Biochemist: This site mixes aromatic and aliphatic side chains with charged and polar ones, many of them on loops. How does a small helical binder cover the greasy parts without burying a charge that has no partner? The target is a gamma-glutamylcyclotransferase AIG2-like domain-containing protein from Marinoscillum.

Target sequence: MTTYLFAYGFLKTRFHGNRKTETPEIKAELITNGFYPGKMFRVNVYPGVVYDPECGQKVKGEIFKLENAEEMLHVLDRYENALPLVLLDPDYERRMRTIETPSGPLDCWVYEYLKAVNPATEIKSGEF

Starting minibinder: QSPMEELVKLLSEEERRLFKEVLDYLERGDVEGAERVIVSMTEKFAAARQMASRVYAVYLANQ

Co-folded model of the target and the binder:
């Protein structure tokens, strides 16, 4: 089964020059850009997205094909939720969403922000 | 400068000190020390806690 990840933050290719120390090393192939139906907000210093297919806004990101999906998603779940220490109330949760691409829609995992957002922190460009 | 170094500039002085403390523990391989600092960070230090926790997760993934 082919598994795709939609990346909108530090996992995007422009941040890969800081590989092992700042972002997890994932085995994945960049295949295309994608557009997520929702809004992007600044959460402290990192971005987060909130699903909203009715808003007319899009978040621009990159779609990766995961090589060892179960292993890679396990790593990413820990990275995105930030603590191997138990968090009973995680900040991000991964959801399967349909992402628009130049070649048509593609179902991708997306790490979505779960907590209340401050509207003033919206990144209106939709690009981090 | 790395993207992480740019994010550090967004932290308060106290937050930078706490973040550096976590990095120092991880550099020495002291996982429990790093965890103690991260857990001690209150909501006032949310940005530093988030950054430190992600660096911590990357460290563990590389072990």
């Amino acid at each position: 089964m082919t598994t795709y990840l939609f990346a909108y933050g530090f996992l995007k290719t422009r941040f890969h020059g800081n590989r092992k120390t700042e972002t997890p090393e994932i085995k994945a192939e960049l295949i295309t850009n994608g557009f997520y139906p929702g809004k992007m907000f600044r959460v402290n210093v990192y971005p987060g997205v909130v699903y909203d297919p009715e808003c007319g806004q899009k978040v621009k990101g990159e779609i990766f094909k995961l090589e060892n999906a179960e292993e890679m998603l396990h790593v990413l779940d820990r990275y995105e939720n930030a603590l191997p220490l138990v968090l009973l109330d995680p900040d991000y949760e991964r959801r399967m969403r349909t992402i628009e691409t130049p070649s048509g829609p593609l179902d991708c995992w997306v790490y979505e922000y779960l907590k209340a957002v401050n509207p003033a922190t919206e990144i209106k460009s939709g690009e981090f | 400068q790395s993207p992480m170094e740019e994010l550090v500039k967004l932290l308060s002085e106290e937050e930078r000190r706490l973040f550096k403390e976590v990095l120092d523990y991880l550099e020495r391989g002291d996982v429990e020390g790093a965890e103690r600092v991260i857990v001690s960070m209150t909501e006032k230090f949310a940005a530093a806690r988030q950054m430190a926790s992600r660096v911590y997760a990357v460290y563990l993934a590389n072990q």

Structural biologist: Every structure and effect we discuss is computed, with none measured. Each mutant is built on the running best and compared with it, and all changes are in the binder.

Biochemist: What happens with L7E/E35V/L60V?

Structural biologist: It ranks far lower, and the model cannot place it reliably. In the starting design, L7 on helix 1 rests against target F10, V45 and Y46, whereas E35 and L60 only graze target L85 and R78, respectively. A carboxylate in that hydrophobic patch is the likeliest cause, though it is not tested alone.

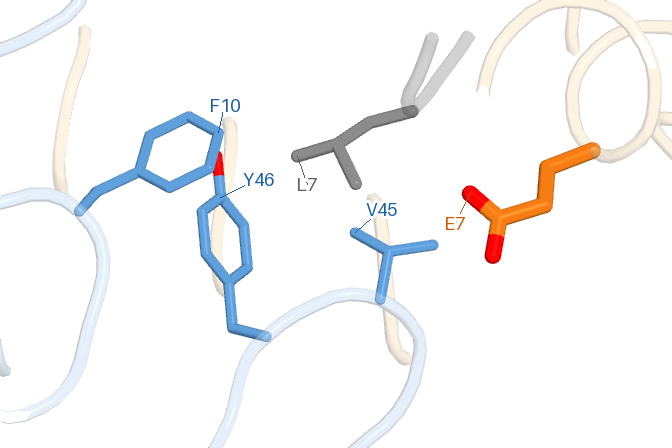
L7E laid onto the earlier pose beside target F10, V45 and Y46, with the old side chain gray, the new one orange and target residues blue. Throughout, dashed lines are the polar contacts of just the one model drawn; a bond that most other predictions lack is treated as absent in the text.

Biochemist: And I38A/A46E/L60S?

Structural biologist: That is a predicted loss, with no dependable pose. Binder I38 has no consistent target contact, A46 just brushes target N44, and L60 brushes R78. Such marginal contacts do not explain the result.

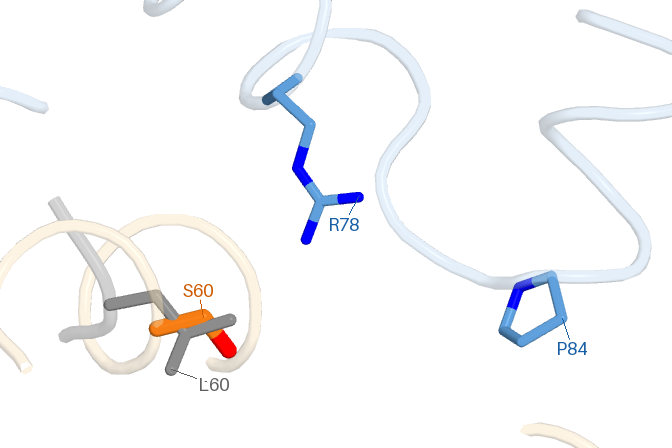
L60S near target R78 and P84.

Biochemist: What about M51A/V58A, both on helix 4?

Structural biologist: The pair is expected to hurt, and its placement is uncertain. M51 covers target V45 and Y46, while V58 nestles among T21, T23, P24 and Y79. Two alanines probably leave those surfaces underfilled, but their shares cannot be separated.

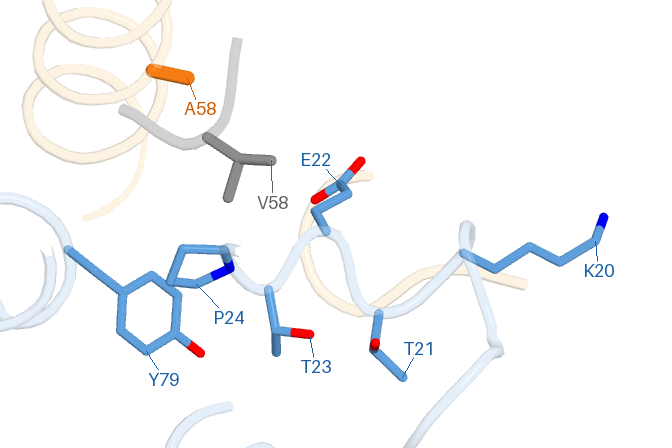
V58A beside target T21, T23, P24 and Y79.

Biochemist: How does P3F/V58R fare?

Structural biologist: It ranks much lower and has no trustworthy pose. P3 lies against target F10, F15 and N18, where a ring is chemically plausible. A long, charged arginine seems harder to fit into the niche V58 occupies, though either change could be responsible.

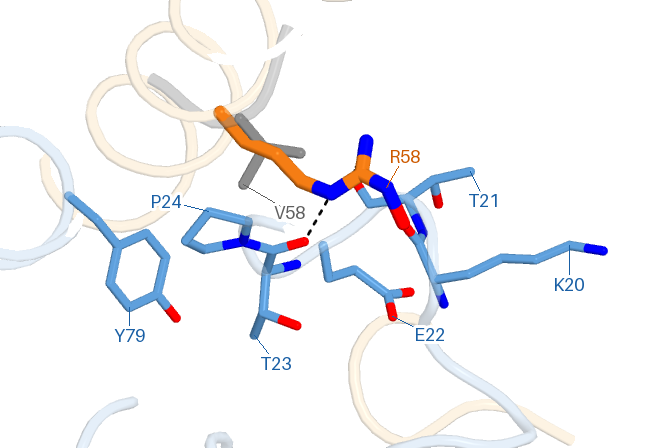
V58R beside target T21, T23, P24 and Y79.

Biochemist: And M4F/Q50R/V58R?

Structural biologist: A large predicted loss, again without a reliable pose. M4 touches target E22, and Q50 hydrogen-bonds to N44 while lying against Y46. Both become bulkier here. V58R recurs in two heavy losses, which casts suspicion on it without isolating it.

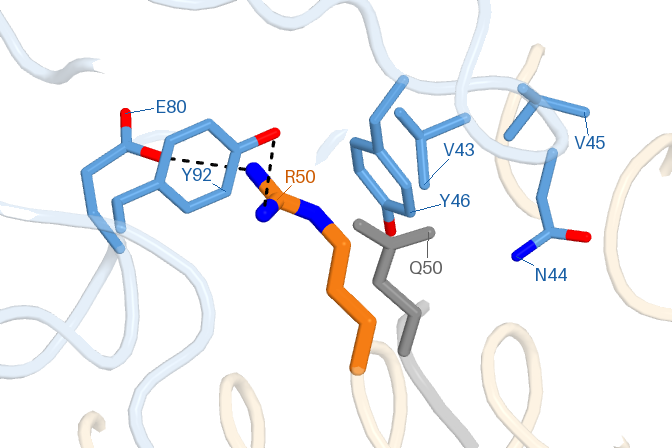
Q50R near target N44, V45, Y46 and E80.

Biochemist: What does L7E/S53E do?

Structural biologist: It is predicted to be very harmful, and the model finds no convincing placement. L7 adjoins target F10, V45 and Y46, and S53 sits against A82 and L83. Both glutamates would face nonpolar surfaces, where shedding their water is presumably costly.

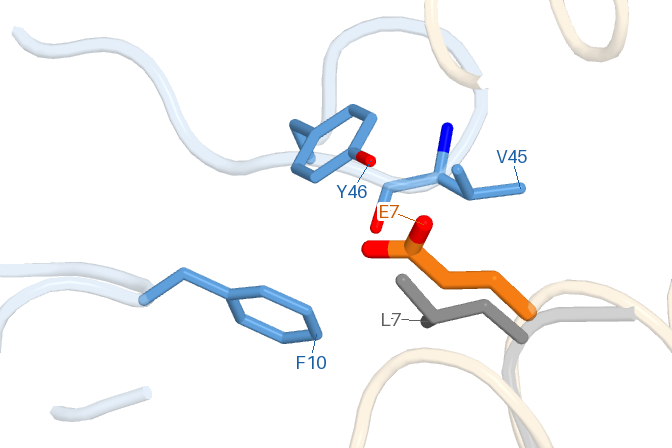
L7E laid onto the earlier pose beside target F10, V45 and Y46.

Biochemist: What about P3H/V39R?

Structural biologist: It ranks higher and becomes the running best. H3 keeps proline's contacts with target F10 and N18, gives up F15, and hydrogen-bonds to N18 and E22 through both side chain and backbone. Unlike proline, histidine has a backbone NH to donate. On helix 3, R39 loses valine's contact with target L85 and finds no steady replacement, and binder Y56 leaves target P84. The new hydrogen bonds are a plausible source of the gain, but the changes arrive together.

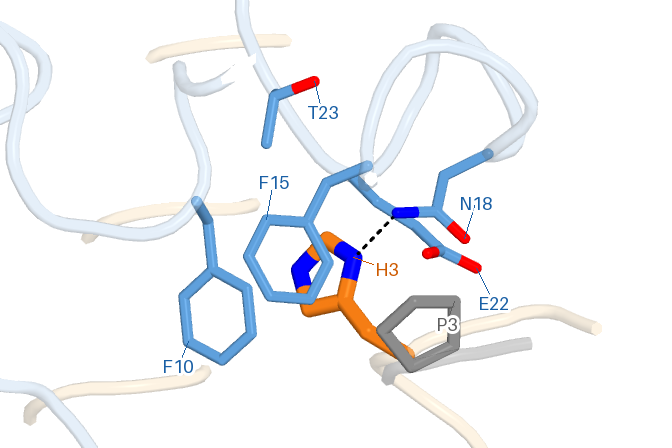
P3H among target F10, F15, N18 and E22.

Biochemist: And S53W/R54F/Y56V?

Structural biologist: This mutant ranks far lower, with its pose unresolved. In the running best, R54 lies along target Y46 and Y79 and forms a salt bridge with E80, which phenylalanine cannot make. S53 only skims target A82 and L85, and Y56 leans on L85. Losing the ion pair may matter, as may the bulky tryptophan or the shortened side chain at 56.

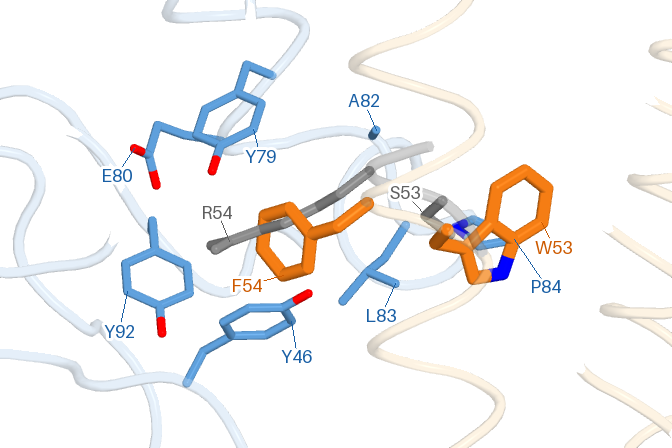
R54F and S53W near target Y46, Y79, E80 and A82.

Biochemist: How about M4L/T42G?

Structural biologist: It is a large predicted gain, and both changes carry forward. L4 does what methionine does, touching target E22 and hydrogen-bonding to it through the backbone. Binder loop position 42 has no consistent contact before or after. The new contacts are elsewhere: binder E35 reaches target V86, and I38 reaches V86 and L87. Glycine might let the loop seat helix 3 closer, but that is only an inference.

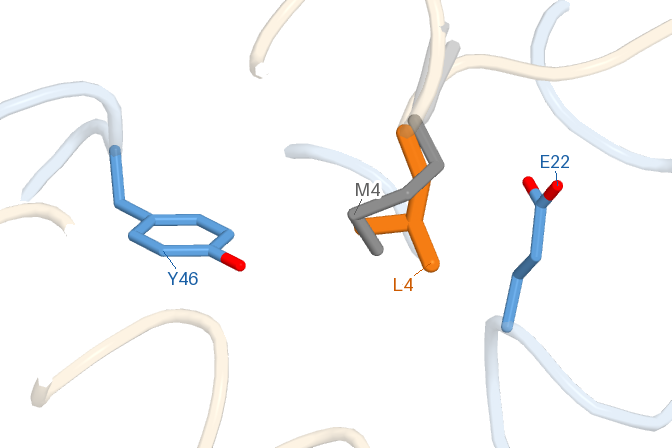
M4L near target E22 and Y46.

Biochemist: What happens with L7Y/M51K/R54G?

Structural biologist: It is expected to hurt badly, and no reliable pose emerges. All three original residues touch target Y46, with L7 and M51 also sharing V45. Tyrosine may crowd that patch, lysine brings a charge to it, and glycine removes the salt bridge to E80 while loosening the helix. Any of these could contribute.

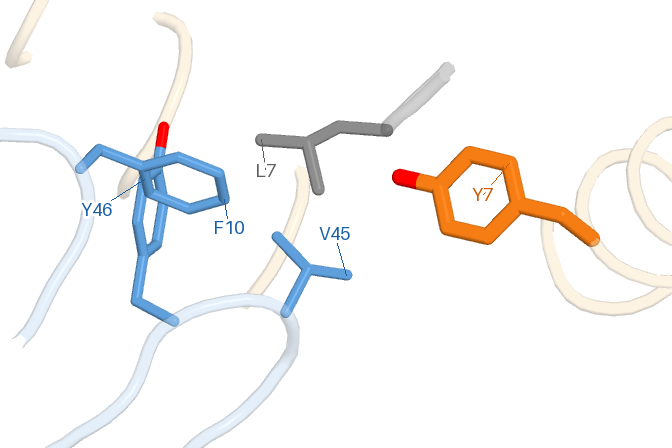
L7Y laid onto the earlier pose beside target F10, V45 and Y46.

Biochemist: And H3F/E35K/F45H?

Structural biologist: That is predicted to be helpful and becomes the running best. F3 gives up histidine's hydrogen bonds to target E22, but still touches F10 and E22 and adds F15 and T23. K35 meets target V86 just as glutamate does, and binder loop position 45 stays without a steady contact. Binder S53 gains target L87, while I38 loses it and A61 loses V75. Fuller aromatic packing may outweigh the hydrogen bonds, though F3 cannot take sole credit. Its presence here also points to V58R as the trouble in P3F/V58R.

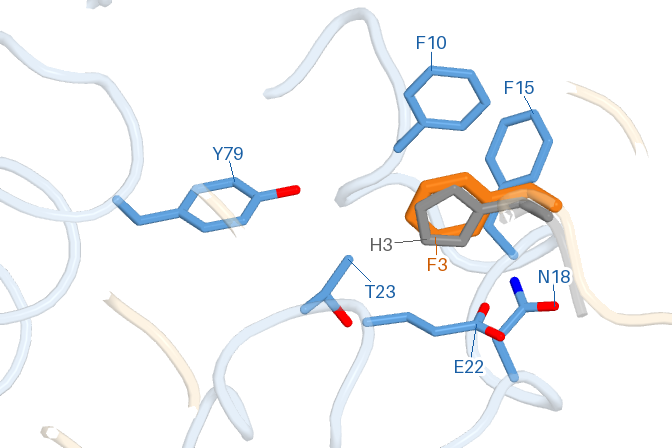
H3F among target F10, F15, E22 and T23.

Biochemist: What about F3Y/L4M/M51L?

Structural biologist: It ranks much lower. Y3 keeps target F10 and E22, gains N18 and a hydrogen bond to the E22 backbone, but loses F15 and T23. M4 and L51 keep their predecessors' partners. Binder Q50 trades target N44 for the backbone of V43 and V45, R54 bonds to the Y79 backbone, and S53 and L60 lose L87 and L85. The extra hydrogen bonds apparently do not repay the lost packing. The change at 4 also reverses part of an earlier gain, so the cause is ambiguous.

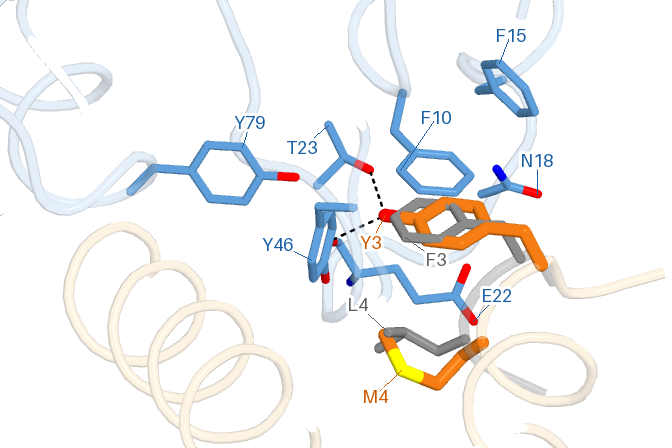
F3Y and L4M near target F10, F15, N18 and E22.

Biochemist: And M51V/S53D/L60V?

Structural biologist: The predicted loss is large. V51 retains target V45 but no longer reaches Y46, D53 moves from L87 to A82, and V60 loses L85. Binder R39 drops its hydrogen bond to the target V86 backbone, and Q50 again swaps N44 for the V43 and V45 backbone. The valines seem too short, and both valine and aspartate suit a helix poorly.

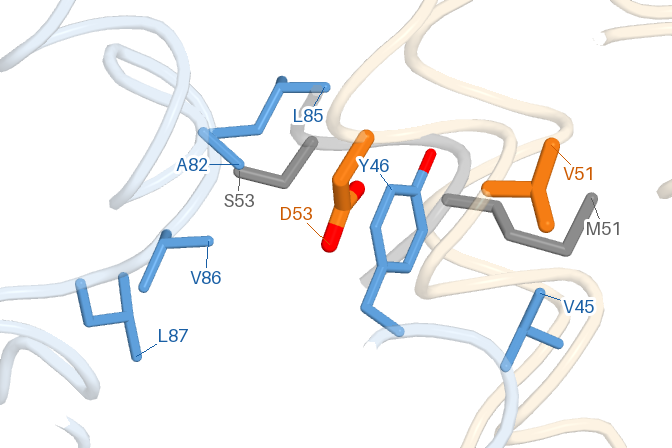
S53D and M51V near target V45, Y46, A82 and L87.

Biochemist: How does A47H/Y56F/L60T do?

Structural biologist: It is predicted to be strongly harmful, and its placement is doubtful. A47 sits at the edge of target N44 and V45, where histidine may lack room. Y56 covers target L85 and V86, and L60 covers L85. Removing the tyrosine hydroxyl looks mild, but threonine offers less hydrophobic surface than leucine. The contacts do not single out a cause.

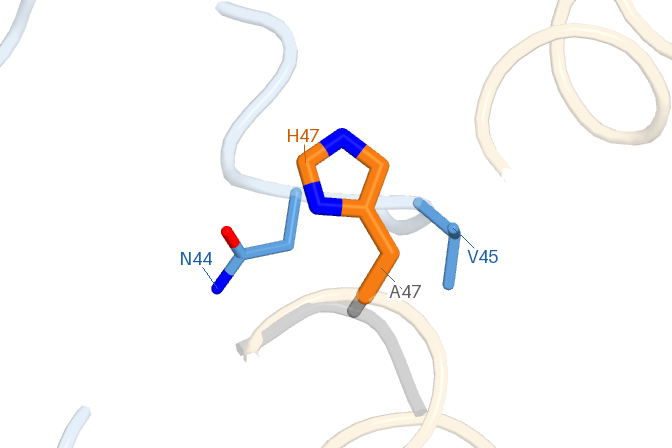
A47H beside target N44 and V45.

Biochemist: What about L7A/S53Q?

Structural biologist: It is predicted to be harmless, ranking about level, so the running best stays. A7 keeps target V45 but loses F10 and Y46. Binder F3 shifts from target F15 to Y46, and L10 loses V45. Q53 keeps target L87, adds N81 and hydrogen-bonds to the R78 backbone, while binder I38 regains L87 and L4 its backbone bond to E22. Gains and losses may cancel, or position 7 may simply tolerate shrinking better than charge or bulk.

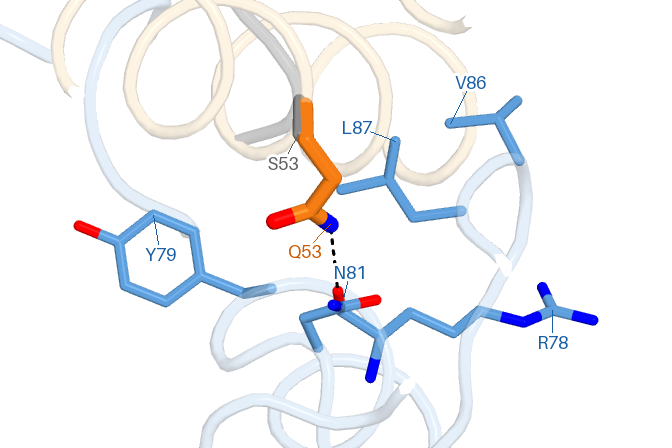
S53Q near target R78, N81 and L87.

Biochemist: And L10Y/Q50F?

Structural biologist: It ranks far lower. Binder Y10 touches target V45 as leucine does. F50 spreads across target N44, Y46, D91 and Y92, but cannot hydrogen-bond to N44. Binder R54 gains a bond to the target Y79 backbone, while F3 loses F15, S53 loses L87 and Y56 loses V86. The larger rings may nudge the binder out of register, so added contact at one spot costs contact elsewhere.

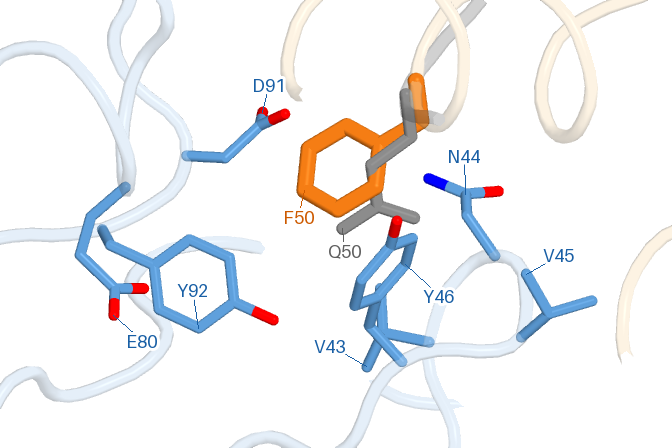
Q50F among target N44, Y46, D91 and Y92.

Biochemist: Which design is best overall?

Structural biologist: The one reached with H3F/E35K/F45H. Relative to the start it carries P3F/M4L/E35K/V39R/T42G/F45H, ranks far higher and has a confidently predicted interface.

Final minibinder: QSFLEELVKLLSEEERRLFKEVLDYLERGDVEGAKRVIRSMGEKHAAARQMASRVYAVYLANQ

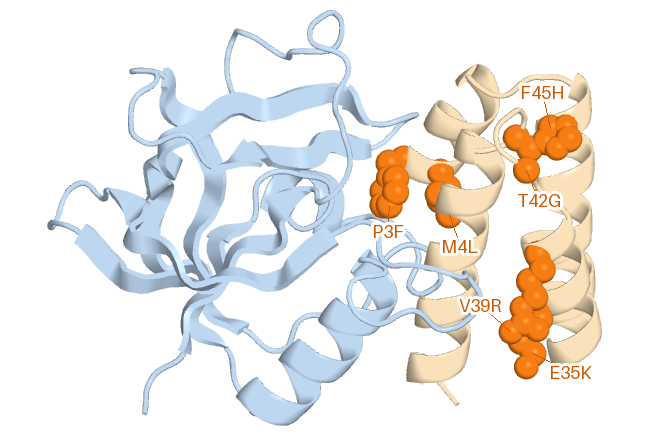
The final complex, with the target pale blue, the binder pale orange and side chains that differ from the start as orange spheres.

Biochemist: So what does this target want from a binder?

Structural biologist: The predictions favor hydrophobic cover for target F10, F15, V45 and Y46, supplied by binder F3, L7, L10 and M51, with L4 beside target E22. On helix 4 they favor Q50 hydrogen-bonding to target N44, R54 pairing with E80, and a compact V58 against T21, T23, P24 and Y79. The target's L85 to L87 loop is met by binder K35, I38, R39, S53, Y56 and L60, with G42 possibly easing the fit.

They disfavor charge at binder positions 7, 51 and 58, acids at 53, smaller side chains at 51 and 60, and replacing Q50 or R54. Alanine at 7 with glutamine at 53 is tolerated. Every mutant combines changes, so these preferences are inferred from groups of changes and remain unproven for single residues.